The target is a CSN8/PSMD8/EIF3K domain-containing protein from Aphidomorpha, possibly a single domain of the full protein. The binder is a helical minibinder of 63 residues.

Target sequence: MPSQNMISEPLDVSFVIEELENDEIQEGCLTAEQYTKLFSAYLYTNELCAAKFLWRRVPEPVKADPELHKVWSIGKALWTKHYTQAYELIDCKWSSVLEPIMVAIKRRIQQDTLKFISMHYENIQLDKFQTFMGVDKEQAERIVESEGWTCRNGYVLPIAINEPDLGLGGSQEILDRLVTLSSFTSYIEN

Starting binder: MTEEEKIKRFRRQFKRFLNSETLRKQLASDPEIAELWERLRAAKDEKEKAAIAKALLEKLPWD

Predicted starting complex, target first:
Amino acid sequence: MPSQNMISEPLDVSFVIEELENDEIQEGCLTAEQYTKLFSAYLYTNELCAAKFLWRRVPEPVKADPELHKVWSIGKALWTKHYTQAYELIDCKWSSVLEPIMVAIKRRIQQDTLKFISMHYENIQLDKFQTFMGVDKEQAERIVESEGWTCRNGYVLPIAINEPDLGLGGSQEILDRLVTLSSFTSYIEN
Amino acid sequence: MTEEEKIKRFRRQFKRFLNSETLRKQLASDPEIAELWERLRAAKDEKEKAAIAKALLEKLPWD
Repeated sequence: MPSQNMISEPLDVSFVIEELENDEIQEGCLTAEQYTKLFSAYLYTNELCAAKFLWRRVPEPVKADPELHKVWSIGKALWTKHYTQAYELIDCKWSSVLEPIMVAIKRRIQQDTLKFISMHYENIQLDKFQTFMGVDKEQAERIVESEGWTCRNGYVLPIAINEPDLGLGGSQEILDRLVTLSSFTSYIEN
Repeated sequence: MTEEEKIKRFRRQFKRFLNSETLRKQLASDPEIAELWERLRAAKDEKEKAAIAKALLEKLPWD
């Protein structure tokens, strides 16, 4: 009864990752397009260590693929804490296949950054907030207002959230180092 | 995606890396990586393992 196995939810990054990892195991390698999708999915889930491991498995000739190399460059920028460069690369023109994932990656980074700032800053300079969020002043002020935060005298004042009680809350500490290393320690500590 | 699922995937990917030719080459060419590898193998506490694994991954070049 084949009609019974319907997938109703649209895009699930977990399914994409599982499918591509299984394909890599079965085939021994992937195409450049498949590696690009898998790498991008790891960036979306903030699994930079998996992305780093993946790059080591990509055959050398495949690493030359221009779109794959651009996605890898985003990962490098995130790993090395060059968030302005990461946003610039994400905001480039992408194929129709990758454009939705790049939008999702940016949104995820921005959401993680907001949470990090709310947990670790009593206040933050507006221009530093703009850099962390990858937005101009007008957008920064809109985000601050939509979050219910205040902006006074060139500083953004977050609303404090309840202190997380998780030992795995290492993602907050890592995010103060620009998103890159925090995902690693969160993945390890359990 | 839950944190538990991400940790399971990381452990699987890390084990795959630990058995890789890439690691063998790094161990032969970088004494700091080789030292971290030996400490990781000797560690028994999961938090200690995580700290050493983090240091090892930070030492590996991105490319």

The site is mostly helical. At the start, the binder's first helix lies against target F53 and the charged E21, E24, E47 and R57, while its tail reaches target K52, R56, W72 and W79. All structures and outcomes here are computed predictions, with no experiment behind them. Each mutant is compared with the parent, the best design so far, and every replacement is in the binder.

## Mutant 1: K6R+Q13K

Binder K6 hydrogen-bonds to the backbone of target T45. Binder Q13 hydrogen-bonds to target E21, Y42 and R57 and rests on F53. True or false: K6R+Q13K changes predicted binding very little.

Result: False; predicted binding deteriorates. The mutant has no reliable pose. Lysine may sit poorly beside target R57, but the two replacements cannot be judged separately.

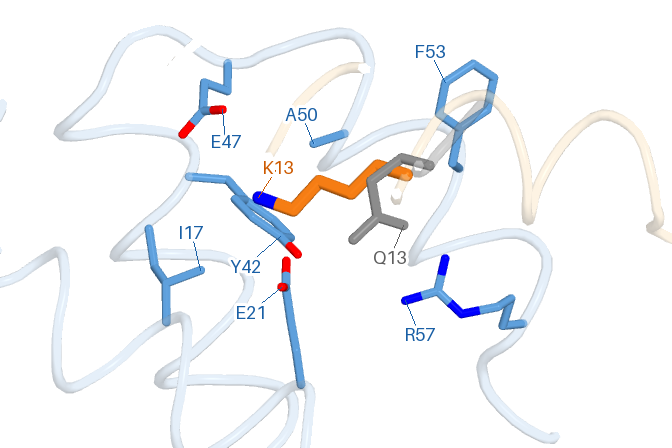
Q13K near target E21, Y42 and R57, with the old side chain gray, the new one orange and target residues blue. The close-ups each come from a single predicted structure, whose polar contacts are dashed; the text goes by what most predictions agree on, which may be fewer bonds.

## Mutant 2: R16I

Binder R16 forms a salt bridge with target E24 but also lies against the like-charged R57. R16I: keep or toss?

Result: Keep; predicted binding improves, and this becomes the parent. The binder shifts, K6 loses its hydrogen bond, and I16 nestles against target E21, E24, I25 and R57. Isoleucine probably relieves repulsion while covering I25 and the nonpolar stems of the charged side chains.

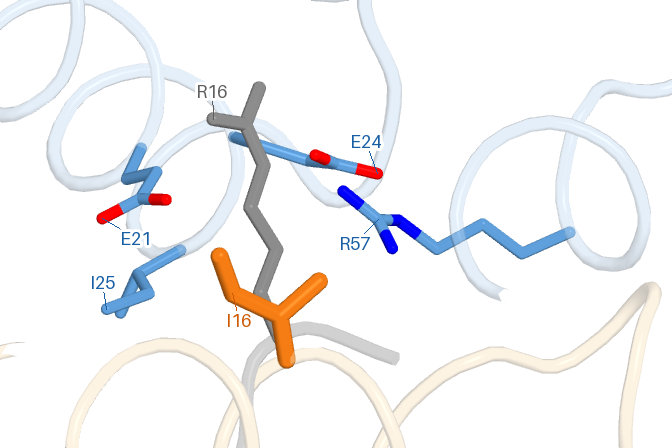
R16I among target E21, E24, I25 and R57.

## Mutant 3: T22P

Binder T22, in helix 2, leans on target R57. Could T22P cost the binder some grip?

Result: Yes, the predicted grip loosens sharply. No convincing pose emerges. Proline lacks threonine's hydroxyl and backbone NH, and its rigid ring may distort this part of the binder.

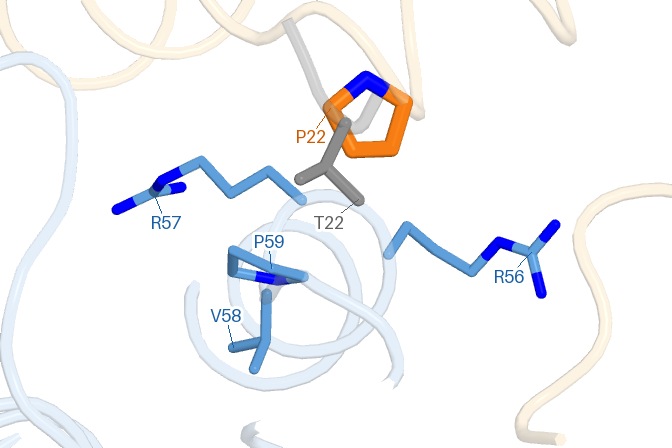
T22P beside target R56, R57, V58 and P59.

## Mutant 4: Q13A+I16L+K47E

Binder Q13 now hydrogen-bonds to target E21, I16 covers the patch around target I25, and K47 grazes target I188. A quick check on Q13A+I16L+K47E: gain, loss or wash?

Result: A large predicted loss. The model cannot place the binder with confidence, so no contacts reveal which replacement is responsible.

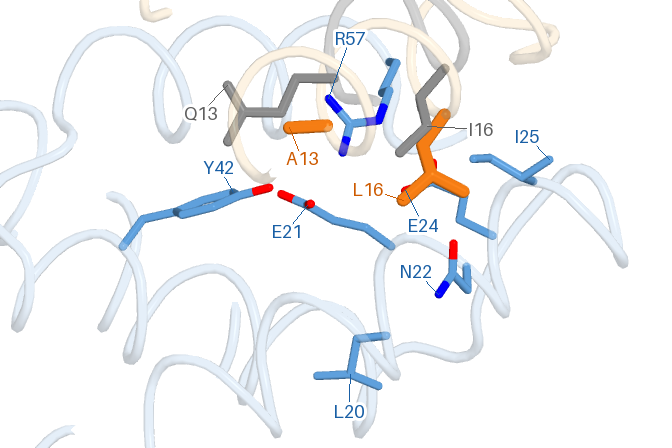
Q13A and I16L near target E21, E24, I25 and R57.

## Mutant 5: S20Y+E46Y+K54V

Binder S20 sits in a loop against target R57, while E46 and K54, in helix 4, have no lasting target contact. Can you tell whether S20Y+E46Y+K54V improves or worsens binding?

Result: It greatly worsens predicted binding. The pose becomes uncertain. Tyrosine could crowd the loop, or the other replacements could unsettle helix 4.

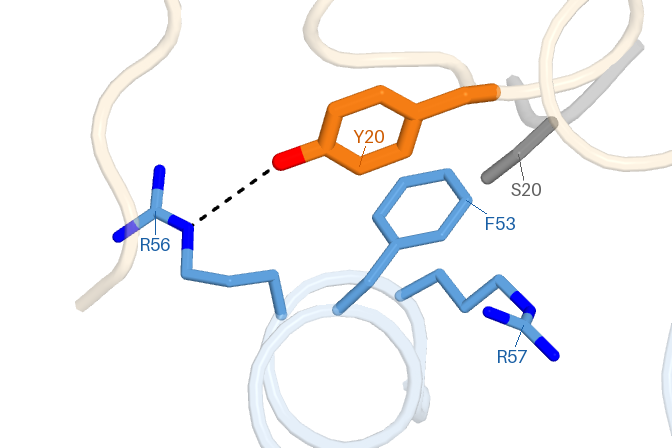
S20Y near target F53, R56 and R57.

## Mutant 6: K6M+I16L+D63N

Binder K6 has no stable partner, I16 lies on the I25 patch of the target, and D63 forms a salt bridge with target R56. True or false: K6M+I16L+D63N changes predicted binding very little.

Result: True, and the parent stays. In a shifted pose, M6 meets target L168, L16 keeps isoleucine's partners, and N63 trades the salt bridge for a brush with target W72 and K76. Leucine seems acceptable here, although gains and losses may cancel.

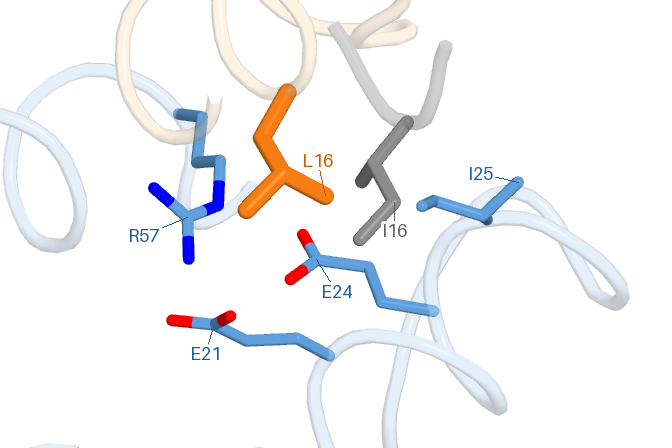
I16L among target E21, E24, I25 and R57.

## Mutant 7: Q26L

Binder Q26, in helix 2, hydrogen-bonds to both the backbone and side chain of target R56. Q26L: keep or toss?

Result: Toss; predicted binding is far worse. No dependable pose remains, probably because leucine's side chain cannot make those hydrogen bonds.

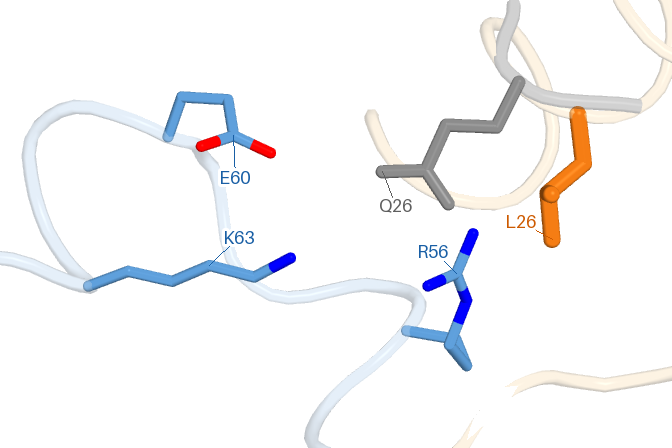
Q26L near target R56, E60 and K63.

## Mutant 8: I7V

Binder I7, in helix 1, rests on target Y187. Could I7V weaken the binder's hold?

Result: No, the predicted hold stays about the same, as does the parent. The binder shifts and V7 just brushes target F184. The slightly longer isoleucine apparently adds little here.

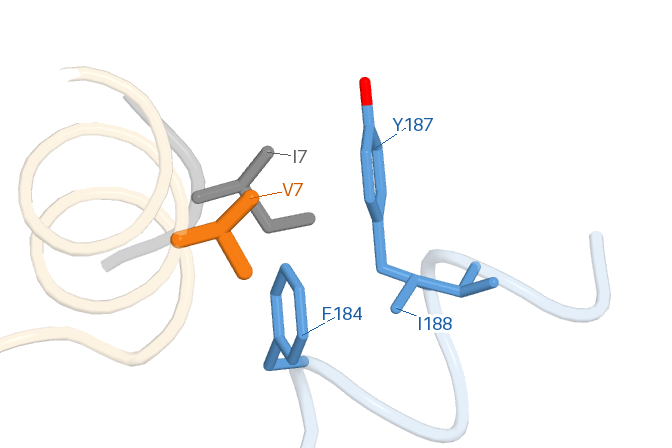
I7V near target F184, Y187 and I188.

## Mutant 9: E3P+Q26L

Binder E3 grazes target Y187, and Q26 hydrogen-bonds to target R56. Is E3P+Q26L a gain, a loss or a wash?

Result: A large predicted loss, without a trustworthy pose. Q26L does comparable damage alone, so this says little about proline at position 3.

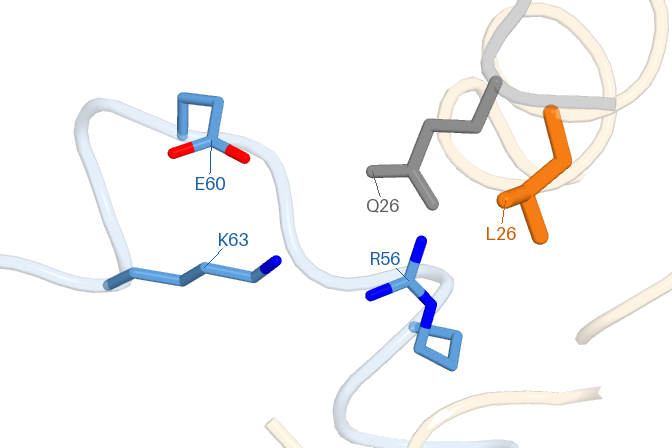
Q26L, one of this pair, near target R56, E60 and K63.

## Mutant 10: Q26I

Binder Q26 offers its amide to target R56, whereas isoleucine offers a branched hydrocarbon. Does Q26I improve or worsen binding?

Result: It greatly worsens predicted binding. The pose is again unresolved. Two differently shaped nonpolar residues fare alike, suggesting that the missing polar group matters.

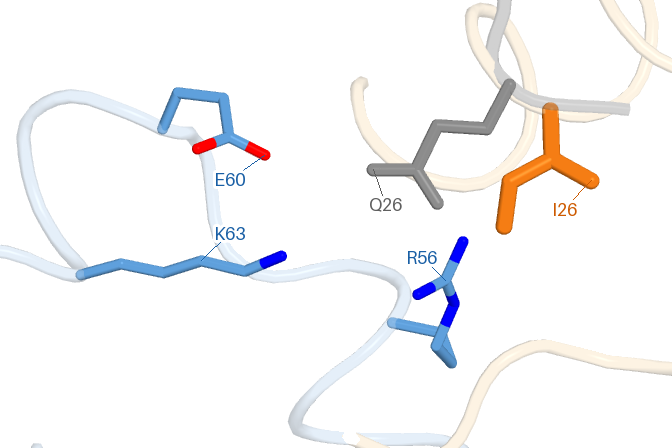
Q26I near target R56, E60 and K63.

## Mutant 11: E3R+R12Q

Binder E3 lightly touches target Y187. Binder R12 forms a salt bridge with target E21 and lies along E18 and I25. True or false: E3R+R12Q leaves predicted binding much as it is.

Result: True, so the parent is retained. R3 finds no steady partner, while Q12 hydrogen-bonds to target E21 and N22. As the pose shifts, binder R9 takes up a salt bridge with E21, which may compensate.

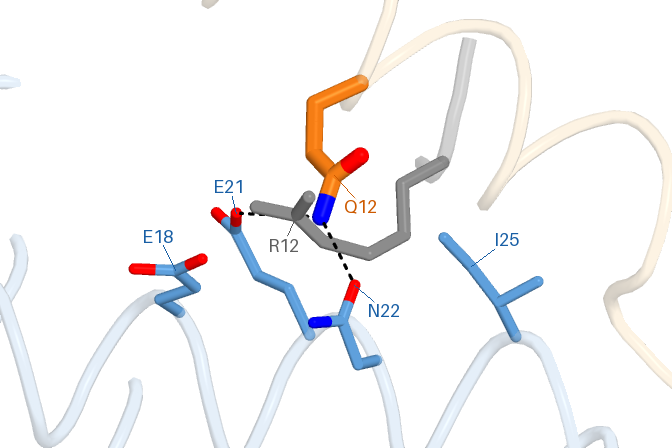
R12Q near target E18, E21, N22 and I25.

## Mutant 12: Q26E

Glutamate is about the size of binder Q26, which hydrogen-bonds to target R56, but carries a negative charge. Q26E: keep or toss?

Result: Either; predicted binding is essentially unaffected, and the parent keeps Q26. E26 forms a salt bridge with target R56. The position appears to need a polar partner for that arginine, charged or not.

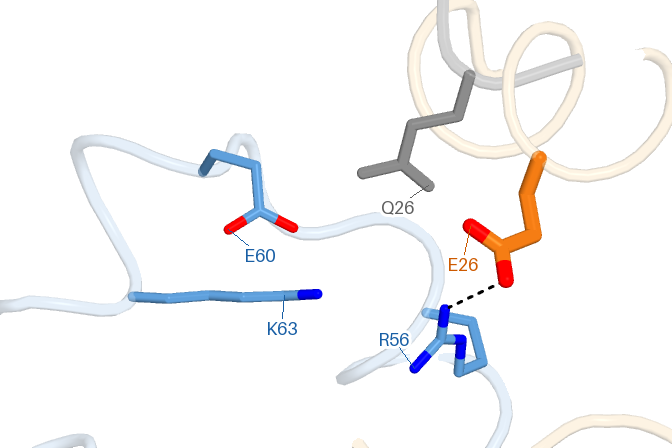
Q26E near target R56, E60 and K63.

## Mutant 13: I7W+S20V+L60A

Binder I7 touches target Y187, and S20 touches target R57. Binder L60 rests on target F53, with a backbone hydrogen bond to K52. Could I7W+S20V+L60A cost some grip?

Result: Yes, the predicted grip loosens greatly. No credible pose is found. Added bulk at 7, a strained loop at 20 or lost packing at 60 could each contribute.

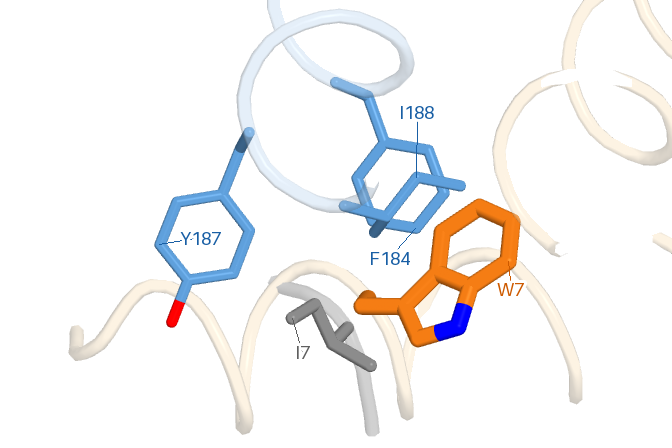
I7W near target F184, Y187 and I188.

## Mutant 14: K6R+F17Y+L57N

Binder K6 lacks a steady contact, and F17 lies on target F53. Binder L57 touches target C49, K52 and F53, and its backbone hydrogen-bonds to K52. K6R+F17Y+L57N: gain, loss or wash?

Result: A predicted gain, making this the parent. In a shifted pose, R6 forms a salt bridge with target D176, Y17 stays on F53, and N57 keeps most of leucine's contacts. Binder D63 also pairs with target K76. The new charge pairs may help, but no single replacement can take the credit.

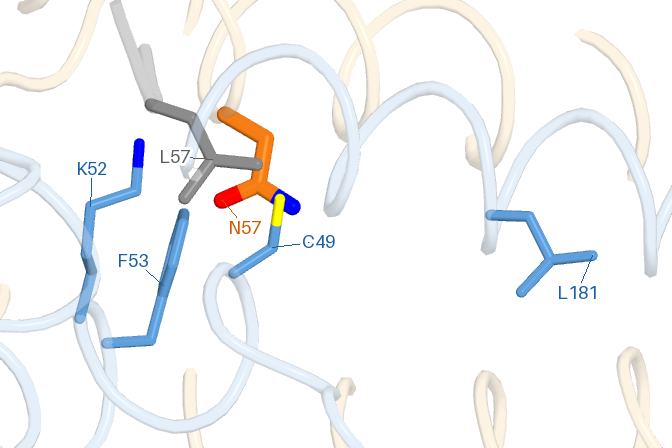
L57N near target C49, K52, F53 and L181.

## Mutant 15: R9Y+S20A+N57S

Binder R9 forms a salt bridge with target E47 and lies against I17. Binder S20 touches target R57, and N57 touches target C49, K52 and F53. Can you tell which way R9Y+S20A+N57S moves binding?

Result: Predicted binding is far worse. The binder cannot be placed reliably. Losing the E47 salt bridge is one plausible cause among the three changes.

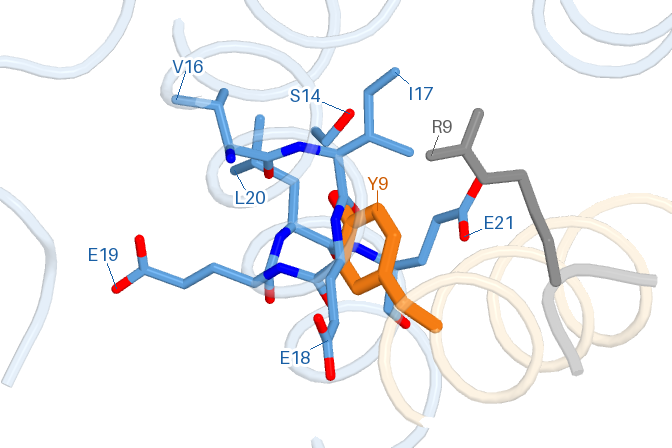
R9Y near target S14, I17, E18 and E21.

## Mutant 16: Q13A+F14A

Binder Q13 hydrogen-bonds to target E21, while F14 has no consistent target contact. True or false: Q13A+F14A changes predicted binding very little.

Result: False; predicted binding improves greatly, and both replacements are kept. The pose shifts. A13 meets target A50 and makes a backbone hydrogen bond to R57, A14 touches target F53, and binder R6 hydrogen-bonds to the backbone of target T45 and N46. Smaller side chains may let helix 1 settle closer. Q13A also appears in mutant 4, which fares badly, so its value may depend on the replacements around it.

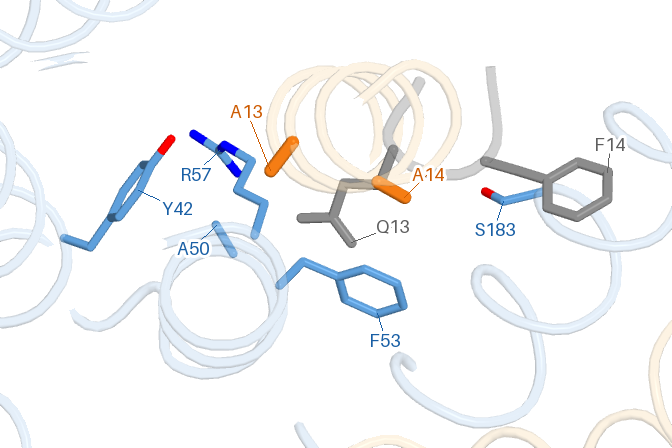
Q13A and F14A near target Y42, A50, F53, R57 and S183.

## What this target wants

The best design is mutant 16, predicted to bind far better than the start, with a confidently modelled interface. It carries K6R+Q13A+F14A+R16I+F17Y+L57N.

Final binder: MTEEERIKRFRRAAKIYLNSETLRKQLASDPEIAELWERLRAAKDEKEKAAIAKALNEKLPWD

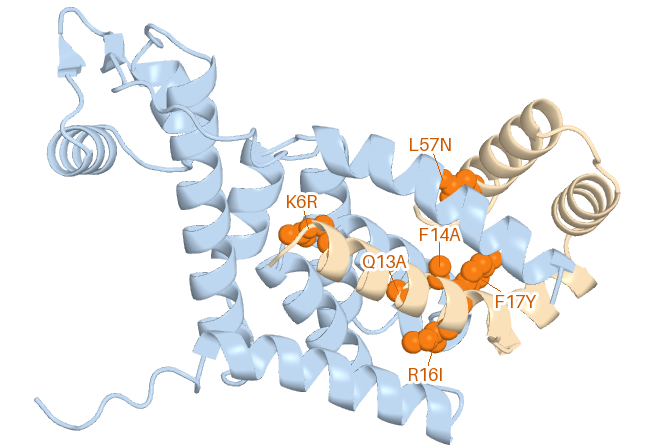
The final complex, with the target pale blue, the binder pale orange and side chains that differ from the start as orange spheres.

The predictions favor a first helix with alanines together at 13 and 14, against target A50 and F53, flanked by aromatic rings at 10 and 17. Position 16 suits isoleucine, and perhaps leucine, over arginine. In the final model, binder R6 reaches the backbone of target T45 and N46, and R9 and R12 pair with target E47 and E21.

Target R56 favors a polar partner at binder position 26: glutamine or glutamate serves in the earlier pose, although the final model shows no contact there. Binder N57 now hydrogen-bonds to target K52, R56 and D176. Binder L18, L23, W37, L40 and L56 cover the nonpolar patch around target F184, Y187 and I188, and W62 lies among target W55, W72 and W79. These hydrophobic contacts are modelled but not tested individually.

The predictions argue against proline at 22 and against leucine or isoleucine at 26. Lysine at 13, tyrosine at 9 and replacements of S20 also call for caution, though each appears only alongside other changes.